# Reading an antibody interface on an anti-sigma factor antagonist

The antibody studied here covers a surface of helices and short loops, where hydrophobic side chains mingle with small polar residues and a few charges. That surface belongs to an anti-sigma factor antagonist from Nitrospinota bacterium. Every complex described is a computed model, and every binding outcome is a prediction, not a measurement.

Target sequence (possibly one domain of the protein): MKCETRKVGNVTIFGIVGDVVFSHLNEIRETIKKEMAEATTNKFLLDLTKVGMIDSAGVGFIVSVYKTVLSNKGSFALINPNEAVESVLQTVGLTRLFKVFESEDEAIKAI

Starting antibody Fv: VH: QVQLQQSGTELVMPGASVKMSCKASGYEDDFDSMHWVKQRPGQGLEWIGSIYPPNSGTSHNEKFKGKATLTVDESSSTAYMQLSSLTSEDSAVYFCSRTSFEEGDITYWGQGTSVTVSS VL: DIVLTQSPAILSVSPGERVSFSCRASQNVENNLHWYQQRTNESPRLIIKYITALESGIPSRFSGSGSGTDFTLSINSVESEDIADYYCQQELVLWQTFGGGTKLELK

Here is the predicted structure of the unmutated complex.
């Protein structure tokens, strides 16, 4: 599992490759925590295009990122979860907390 | 370090309602999930429902819809469960639990609240 | 609705023996399966999370395995302090299901 960080204007995008599950989270968590601490802006996107599945730990991780962004008065959204991942997010009610976009371009315009 | 302190034993009459509490101390994470579990004497664990403070979302075991009402007071780090229309089948120990995302999904349990429904 | 079926209902073993607990899910739960220990008059205690991950402070004689719908908790060499009820649990944030439990007792 990898996290690929990229920047578009004042927006930082975390592209996750692989499953967002308990066994993979330690590396991603540390990478994203470092990148957010070093960021000069407060707009963040989590790109789920290459994510196959998410477990309960993965949901908790997304919430923790959102919480960190919110505490710094920033903006947060998700990009392009597959049907399985989006179904989980809807079931737990997280789509009411932050927006989910089908493309990076739409997400950047909205935040 | 993190403790979940549950309210004390309840002795109640059939048809009444009871409201019990579960207070977290020594921990300040606002995005934890809170869960309630029933255990009748000599029987197994039965999930009642859960609440997610960030959006006040709740879910219930179908068996407990209409029986259990879950709320949370984030300012006091206290979750509540109210049981209505009590019968002898509601006599049980009720546990709360909390999952902490910061510590890699560590789950904490309260000591349980005993409810006895008697005439 | 997900149903978790644990078998057998009771395991009777001698100290030092290896024991295994079975949990079968009615549908694929992926890796969202956990194991709890509950000693008499105590709260449940998480021992294995996400099928195989040993919780902090749990002795290494405990292990978990399985995938999808079939899961196993094992104790390599049973000790007297392991006498308890054992439950499997499926959990996805706001949704949980417990198995019916397996009682471990000494012969």
């Amino acid at each position: 599992m990898k996290c690929e960080t990229r920047k578009v204007g004042n927006v930082t995008i975390f592209g996750i490759v692989g499953d967002v599950v308990f066994s993979h989270l330690n590396e991603i968590r540390e990478t994203i925590k470092k990148e957010m601490a070093e960021a000069t802006t407060n707009k963040f996107l989590l790109d789920l295009t290459k994510v196959g599945m998410i477990d309960s730990a993965g949901v908790g991780f997304i919430v923790s990122v959102y919480k960190t962004v919110l505490s710094n008065k920033g903006s947060f959204a998700l990009i392009n979860p597959n049907e399985a991942v989006e179904s989980v997010l809807q079931t737990v009610g997280l789509t009411r907390l932050f927006k989910v976009f089908e493309s990076e371009d739409e997400a950047i315009k909205a935040i | 370090q993190v403790q979940l302190q549950q309210s004390g034993t309840e002795l109640v009459m059939p048809g009444a309602s009871v409201k019990m509490s579960c207070k977290a101390s020594g921990y300040e994470d606002d995005f934890d999930s809170m869960h309630w579990v029933k255990q009748r004497p000599g029987q197994g664990l039965e999930w009642i429902g859960s609440i997610y403070p960030p959006n006040s979302g709740t879910s219930h075991n179908e068996k407990f819809k209409g029986k259990a009402t879950l709320t949370v007071d984030e300012s006091s780090s206290t979750a509540y469960m109210q049981l209505s229309s009590l019968t002898s089948e509601d006599s049980a120990v009720y546990f709360c639990s909390r999952t902490s995302f910061e510590e890699g999904d560590i789950t904490y349990w309260g000591q349980g609240t005993s409810v006895t429904v008697s005439s | 609705d997900i149903v978790l079926t644990q078998s057998p209902a009771i395991l009777s073993v001698s100290p030092g023996e290896r024991v295994s607990f079975s949990c079968r899910a009615s549908q694929n739960v992926e890796n969202n399966l956990h194991w709890y220990q509950q000693r008499t008059n105590e709260s449940p205690r998480l021992i294995i999370k996400y099928i195989t991950a040993l919780e902090s402070g749990i002795p290494s004689r405990f292990s978990g395995s399985g995938s999808g719908t079939d899961f196993t908790l094992s104790i390599n060499s049973v000790e007297s302090e392991d006498i308890a009820d054992y439950y499997c649990q499926q959990e996805l944030v706001l949704w949980q299901t417990f198995g019916g439990g397996t009682k471990l007792e000494l012969k």

Numbering runs sequentially along each chain, not by an antibody scheme. Each design is built on and compared with the current lead, initially the starting antibody.

## Design 1: Heavy-chain 31

Heavy-chain Phe31, in CDR-H1, rests against the target's Lys67. What is the binding outcome of tyrosine in place of Phe31?

Prediction: A reduction. The model no longer settles on a reliable pose. Tyrosine adds only a hydroxyl, so this spot may have little room beyond a plain phenyl ring.

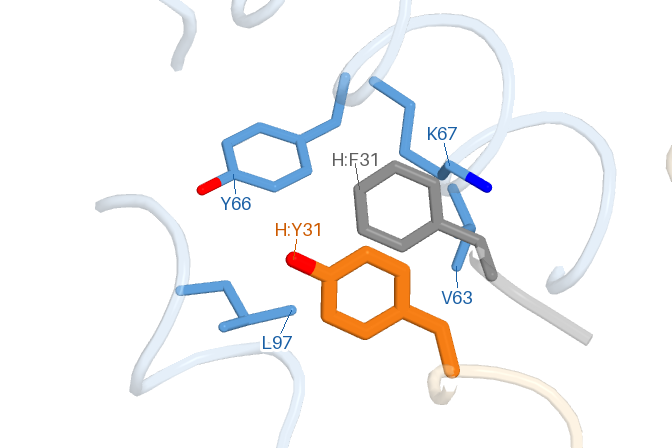
Tyrosine in place of heavy-chain Phe31 near the target's Val63, Tyr66, Lys67 and Leu97, with the old side chain gray, the new one orange and target residues blue. The close-ups each come from a single predicted structure, whose polar contacts are dashed; the description keeps to bonds found in a majority of the models.

## Design 2: Heavy-chain 102 and light-chain 53

Heavy-chain Glu102, in CDR-H3, has no lasting target contact, while light-chain Ala53, in CDR-L2, touches the target's Phe22. How do aspartate in place of Glu102 and isoleucine in place of Ala53 alter the interaction?

Prediction: It is greatly diminished, and the pose becomes uncertain. Isoleucine might crowd Phe22, but either swap could be responsible.

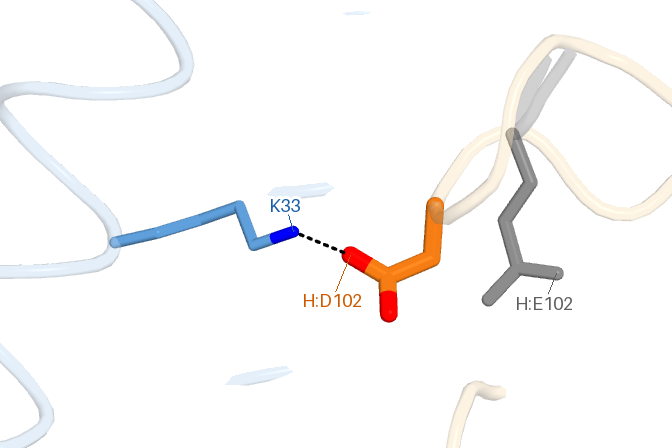
Aspartate in place of heavy-chain Glu102, with the target's Lys33.

## Design 3: Light-chain 50

Light-chain Tyr50, in CDR-L2, lies against the target's Phe22, Asp55 and Ala57 and hydrogen-bonds to the Ala57 backbone. Does valine in place of Tyr50 impair binding?

Prediction: Yes, severely. No dependable pose emerges. Valine offers neither a broad ring nor a hydroxyl, and this site probably uses both.

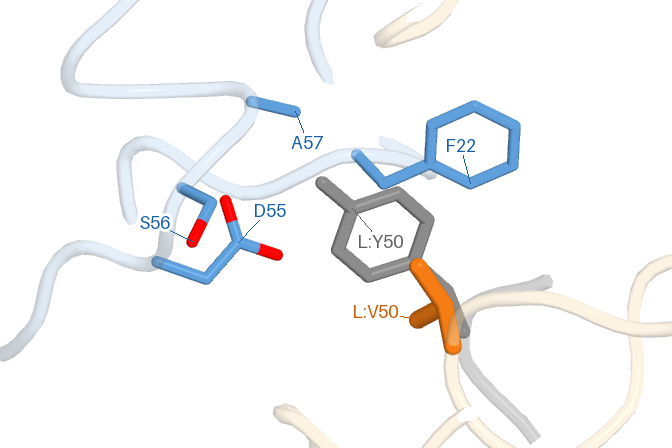
Valine in place of light-chain Tyr50, with the target's Phe22, Asp55, Ser56 and Ala57.

## Design 4: Heavy-chain 29 and light-chain 49

Heavy-chain Asp29, in CDR-H1, makes no regular target contact, and light-chain Lys49, a framework residue, leans on the target's Phe22. What follows from tryptophan in place of Asp29 and glutamine in place of Lys49?

Prediction: A large reduction in binding, with no trustworthy pose. Losing lysine's long chain beside Phe22 could matter, as could tryptophan's bulk.

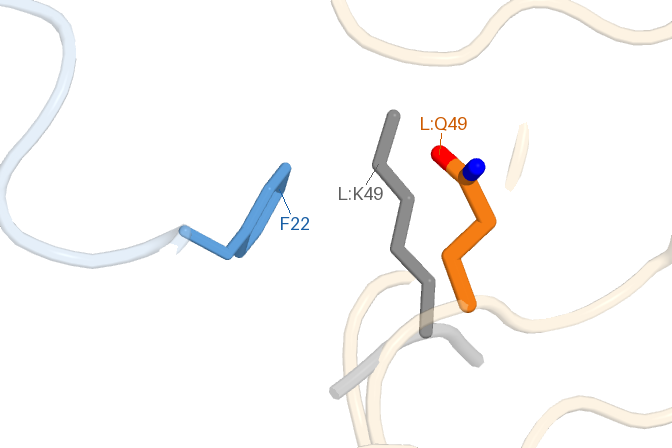
Glutamine in place of light-chain Lys49, with the target's Phe22.

## Design 5: Heavy-chain 29

Heavy-chain Asp29 still has no steady partner on the target. How does alanine in place of Asp29 alter the interaction?

Prediction: It is essentially unaltered, and the lead stands. Alanine also stays clear of the target. The aspartate appears dispensable, though this does not show that tryptophan would fit.

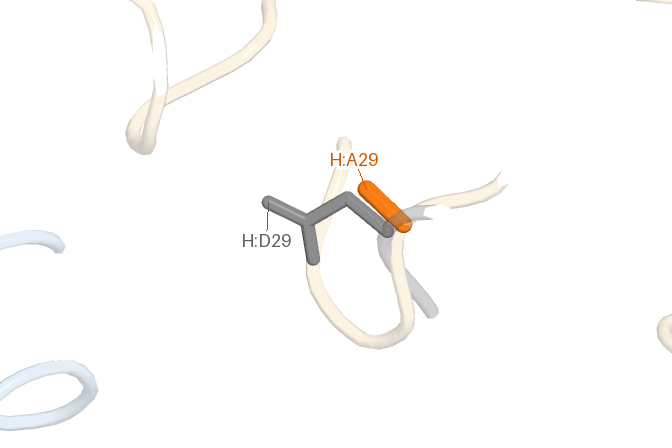
Alanine in place of heavy-chain Asp29, with the old binder laid onto the new pose and no target residue near enough to draw.

## Design 6: Heavy-chain 55 and light-chain 32

Heavy-chain Asn55, in CDR-H2, touches the target's Leu97, and light-chain Asn32, in CDR-L1, hydrogen-bonds to the backbone of the target's Ser56. Do valine in place of Asn55 and valine in place of Asn32 impair binding?

Prediction: No, they improve it, and this becomes the current lead. The pose shifts. Heavy-chain Val55 meets the target's Gly93 and Leu97, while light-chain Val32 only grazes its Met53 and Asp55.

On the light chain, Tyr50 gains a hydrogen bond to the target's Ser56, and Val93 and Leu94 reach its Val88, while Asn31 and Val93 lose their bonds to its Asp55 and Ser56, respectively. Valine plausibly suits the greasy Leu97, but neither swap can claim the gain alone.

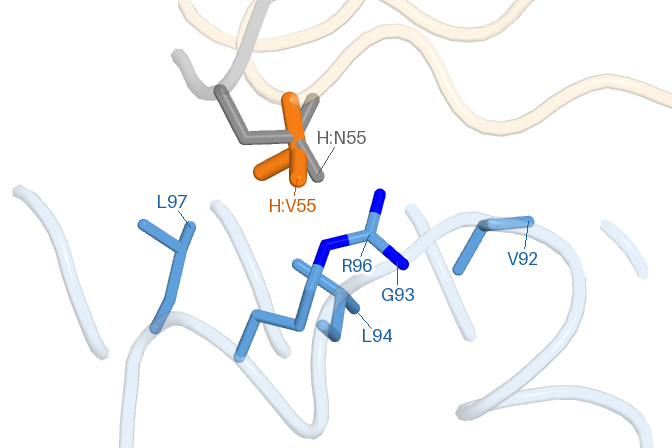
Valine in place of heavy-chain Asn55, with the target's Val92, Gly93, Leu94, Arg96 and Leu97.

## Design 7: Light-chain 31

Light-chain Asn31, in CDR-L1, now just brushes the target's Val21 and Ser23. What is the binding outcome of glutamate in place of Asn31?

Prediction: An improvement, giving a new lead. Glutamate lies against Val21 and hydrogen-bonds to the backbone of Phe22 and Ser23 and to the Ser23 side chain. Carboxylates pair well with exposed backbone NH groups, which probably outweighs repulsion from the target's nearby Asp55.

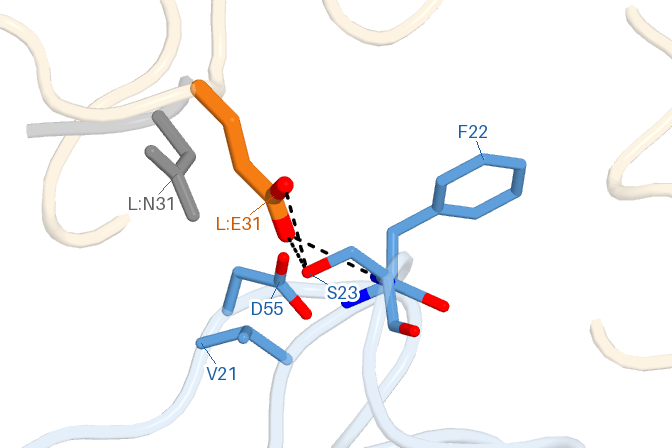
Glutamate in place of light-chain Asn31, with the target's Val21, Phe22, Ser23 and Asp55.

## Design 8: Heavy-chain 31 and 56

Heavy-chain Phe31 now nestles among the target's Val63, Lys67 and Leu97, while heavy-chain Ser56, in CDR-H2, skims its Val92 and Arg96. How do tryptophan in place of Phe31 and isoleucine in place of Ser56 alter the interaction?

Prediction: It is diminished. Tryptophan keeps Val63 but trades Lys67 and Leu97 for the target's Leu94. The isoleucine backbone bonds to Arg96, which heavy-chain Val55 no longer rests against. As with tyrosine, an enlarged ring may fit poorly, though the second swap clouds that reading.

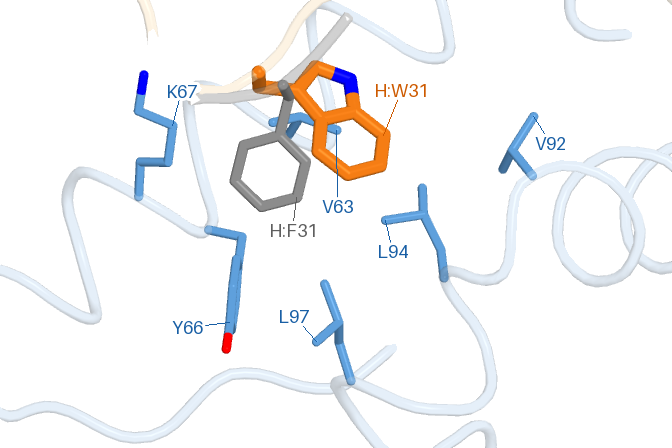
Tryptophan in place of heavy-chain Phe31, with the target's Val63, Tyr66, Lys67, Val92, Leu94 and Leu97.

## Design 9: Heavy-chain 101 and light-chain 50

Heavy-chain Phe101, in CDR-H3, covers the target's Val59 and Gly60. Light-chain Tyr50 touches the target's Phe22 and bonds to its Ser56 and Ala57. Do tryptophan in place of Phe101 and methionine in place of Tyr50 impair binding?

Prediction: Yes, badly. The pose moves, and tryptophan contacts the target's Arg29, Gly60, Phe61 and Ser64. Methionine touches its Val21 and Phe22 but makes neither of tyrosine's hydrogen bonds, and heavy-chain Phe31 leaves the target's Lys67 and Leu97. Losing the tyrosine may be explanation enough, so tryptophan's own effect is unknown.

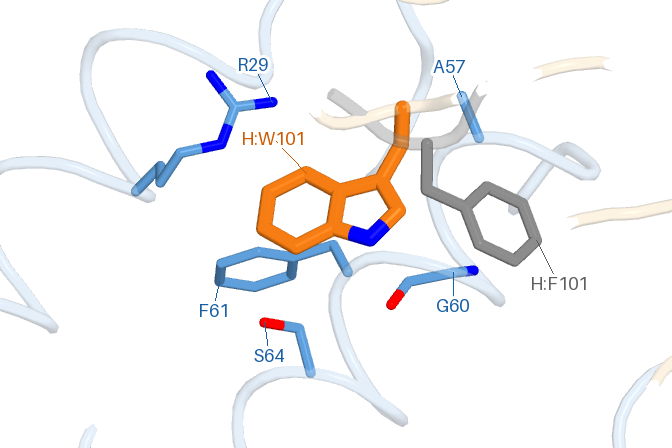
Tryptophan in place of heavy-chain Phe101, with the old binder laid onto the new pose and the target's Arg29, Ala57, Gly60, Phe61 and Ser64.

## Design 10: Heavy-chain 57

Heavy-chain Gly57, in CDR-H2, forms a backbone-to-backbone hydrogen bond with the target's Val92. What does histidine in place of Gly57 do to binding?

Prediction: It reduces it. Histidine touches the target's Thr91 and Gly93 and bonds to the Thr91 backbone, and heavy-chain Asp29 gains a salt bridge to the target's Lys67. However, the Val92 bond disappears, as do those from heavy-chain Thr58 to Thr91 and light-chain Tyr50 to the target's Ser56. Glycine probably allows a close approach that histidine obstructs.

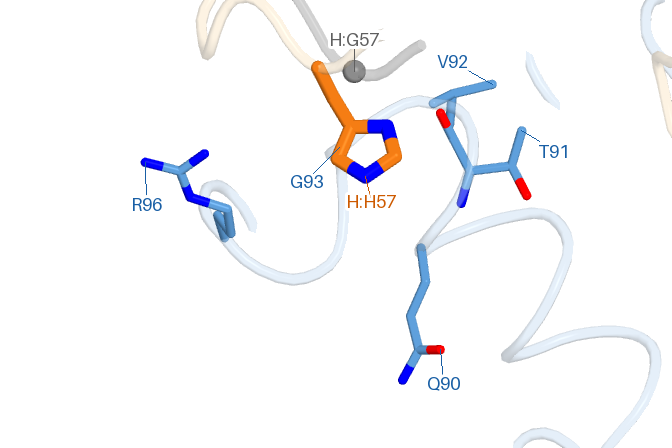
Histidine in place of heavy-chain Gly57, with the target's Gln90, Thr91, Val92, Gly93 and Arg96.

## Design 11: Light-chain 93 and 94

In CDR-L3, light-chain Val93 grazes the target's Val88, and light-chain Leu94 sits against its Ser56, Val88 and Thr91. How do arginine in place of Val93 and phenylalanine in place of Leu94 alter the interaction?

Prediction: It stays about the same, so the lead is kept. Arginine finds no stable partner. Phenylalanine gives up Thr91 but adds the target's Asp55, Val59 and Val92, while heavy-chain Phe31 and Thr58 lose their holds on its Lys67 and Thr91. Gains and losses may cancel.

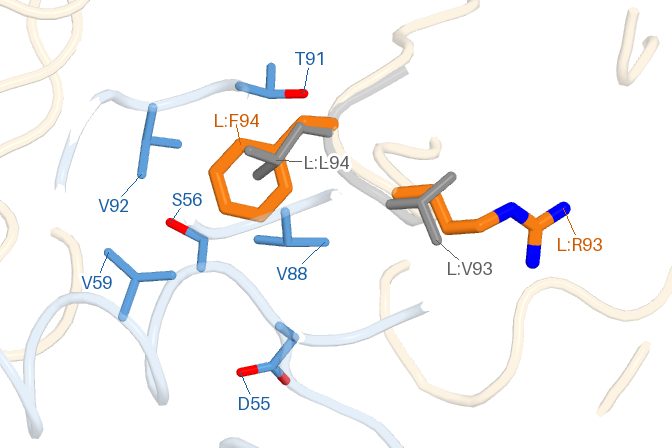
Phenylalanine in place of light-chain Leu94 and arginine in place of light-chain Val93, with the target's Asp55, Ser56, Val59, Val88, Thr91 and Val92.

## Design 12: Heavy-chain 59 and light-chain 50

Heavy-chain Ser59, in CDR-H2, lightly touches the target's Thr91, while light-chain Tyr50 engages its Phe22, Ser56 and Ala57. Do glutamate in place of Ser59 and serine in place of Tyr50 impair binding?

Prediction: Yes, sharply. Glutamate rests on Thr91, but serine scarcely reaches the target's Phe22 and Ser23, and heavy-chain bonds to its Thr91 and Arg96 vanish. Serine's hydroxyl is probably on too short a side chain to replace tyrosine's, although glutamate may contribute to the loss.

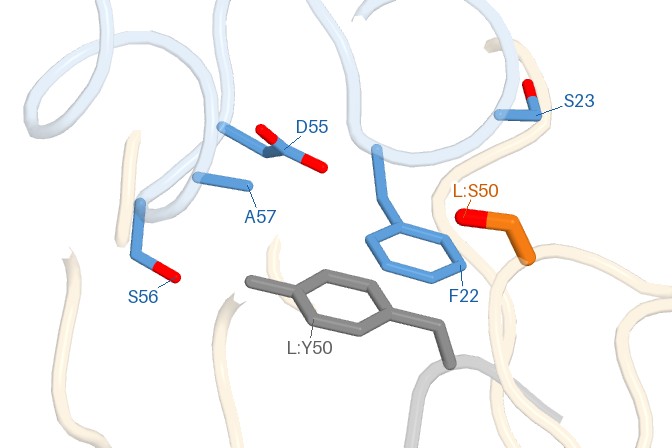
Serine in place of light-chain Tyr50, with the target's Phe22, Ser23, Asp55, Ser56 and Ala57.

## Design 13: Heavy-chain 34

Heavy-chain Met34, in CDR-H1, has no persistent contact with the target. What is the binding outcome of isoleucine in place of Met34?

Prediction: An improvement, and this design takes the lead. Isoleucine also stays off the target, and heavy-chain Val55 loses a backbone bond to the target's Arg96, so contacts do not explain the gain. This position usually points into the antibody core, where isoleucine might steady the loop.

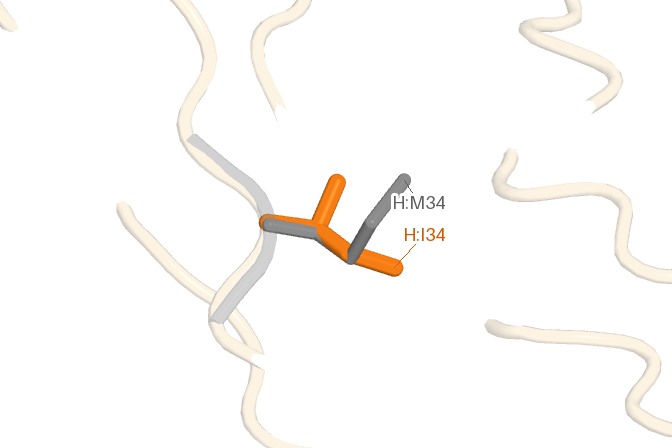
Isoleucine in place of heavy-chain Met34, with no target residue near enough to draw.

## Design 14: Light-chain 94

Light-chain Leu94 lies against the target's Ser56, Val88 and Thr91. How does tyrosine in place of Leu94 alter the interaction?

Prediction: It is diminished. Like phenylalanine, tyrosine exchanges Thr91 for the target's Val59 and Val92. Its hydroxyl may be unwelcome among these valines, though phenylalanine was tested only with a second swap and on an earlier lead.

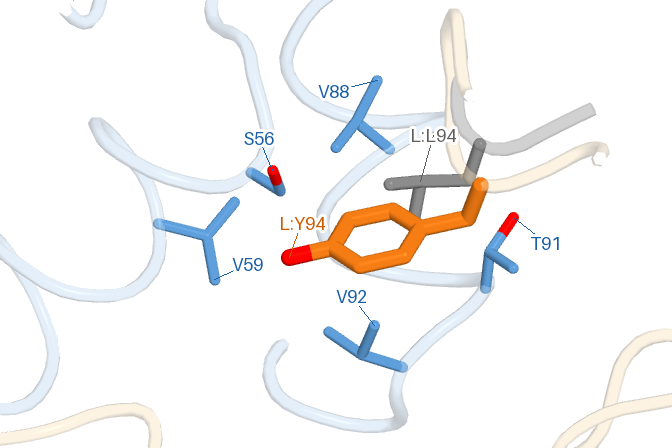
Tyrosine in place of light-chain Leu94, with the target's Ser56, Val59, Val88, Thr91 and Val92.

## Design 15: Heavy-chain 59

Heavy-chain Ser59 makes only glancing contact with the target's Thr91. Does alanine in place of Ser59 impair binding?

Prediction: No, binding is left about intact, and the lead stays. Alanine grazes Thr91 too, suggesting the hydroxyl matters little. Heavy-chain Phe101 reaches the target's Val92 and heavy-chain Glu103 forms a salt bridge with its Arg29, without evident benefit.

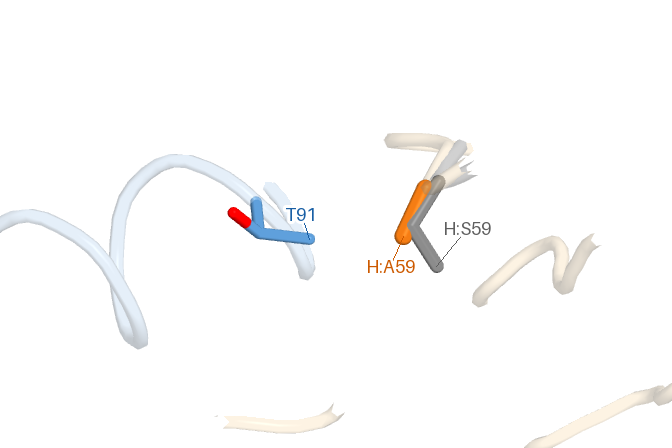
Alanine in place of heavy-chain Ser59, with the target's Thr91.

## Design 16: Heavy-chain 57

In the current lead, heavy-chain Gly57 sits lightly against the target's Thr91, Val92 and Arg96. What is the binding outcome of histidine in place of Gly57 in this setting?

Prediction: A large reduction. Histidine bonds to the backbone of the target's Gln90 and Thr91 and presses on its Thr91, Val92 and Gly93, but heavy-chain Phe31 loses the target's Lys67. Again, added bulk here seems to disturb contacts elsewhere.

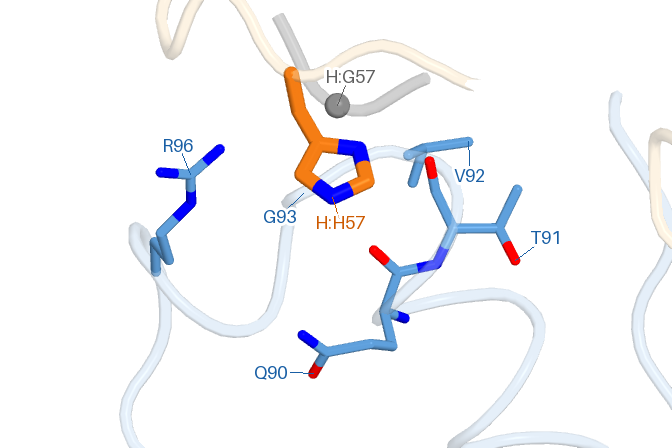
Histidine in place of heavy-chain Gly57, with the target's Gln90, Thr91, Val92, Gly93 and Arg96.

## Design 17: Light-chain 30

Light-chain Glu30, in CDR-L1, rests on the target's Met53. How does valine in place of Glu30 alter the interaction?

Prediction: It is diminished. Valine still touches Met53, but light-chain Val93 loses the target's Val88 and light-chain Leu94 loses its Ser56. The branched side chain may nudge the neighboring CDR-L3 out of position.

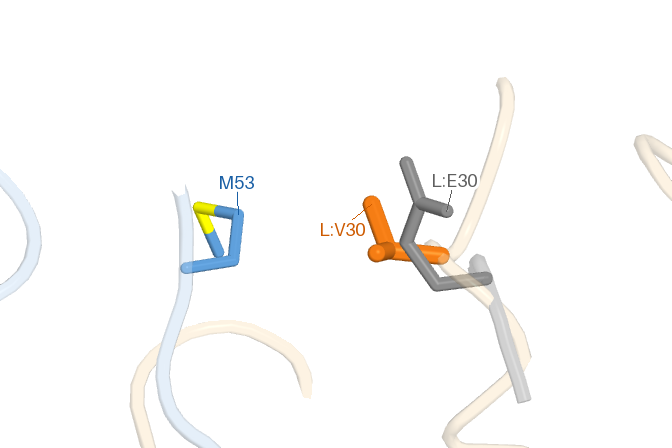
Valine in place of light-chain Glu30, with the target's Met53.

## The resulting antibody

The best design is Design 13: VH: QVQLQQSGTELVMPGASVKMSCKASGYEDDFDSIHWVKQRPGQGLEWIGSIYPPVSGTSHNEKFKGKATLTVDESSSTAYMQLSSLTSEDSAVYFCSRTSFEEGDITYWGQGTSVTVSS VL: DIVLTQSPAILSVSPGERVSFSCRASQNVEEVLHWYQQRTNESPRLIIKYITALESGIPSRFSGSGSGTDFTLSINSVESEDIADYYCQQELVLWQTFGGGTKLELK

It carries isoleucine in place of Met34 and valine in place of Asn55 on the heavy chain, with glutamate in place of Asn31 and valine in place of Asn32 on the light chain. It is predicted to bind far better than the starting antibody, and its interface is modeled with confidence.

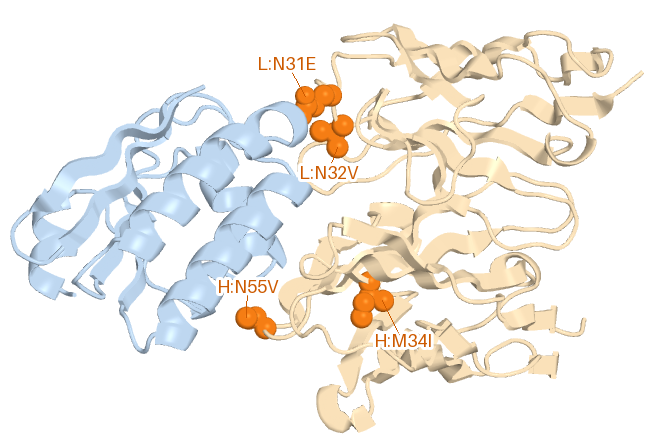
The whole final complex, with the target pale blue, the binder pale orange and side chains that differ from the start as orange spheres.

## What this target wants

Around the target's Phe22, Ser56 and Ala57, the predictions favor tyrosine at light-chain 50, supplying both a ring and a hydrogen-bonding tip. They favor glutamate at light-chain 31 for the backbone of the target's Phe22 and Ser23, and glutamate over valine at light-chain 30, beside its Met53.

The hydrophobic surface appears to suit moderately sized nonpolar residues. Heavy-chain Phe31 meets the target's Val63, Tyr66, Lys67 and Leu97, heavy-chain Val55 its Gly93, Arg96 and Leu97, and heavy-chain Phe101 its Ser56, Val59 and Gly60. Light-chain Leu94 covers the target's Ser56, Val88 and Thr91. Heavy-chain Asp30 and Glu102 add modeled salt bridges to the target's Lys67, and behind the interface isoleucine is favored at heavy-chain 34.

The predictions argue against replacing light-chain Tyr50, enlarging heavy-chain Phe31, or putting histidine at heavy-chain 57 or tyrosine at light-chain 94. New contacts at a swapped residue are not enough, so check what the rest of the interface gives up for them.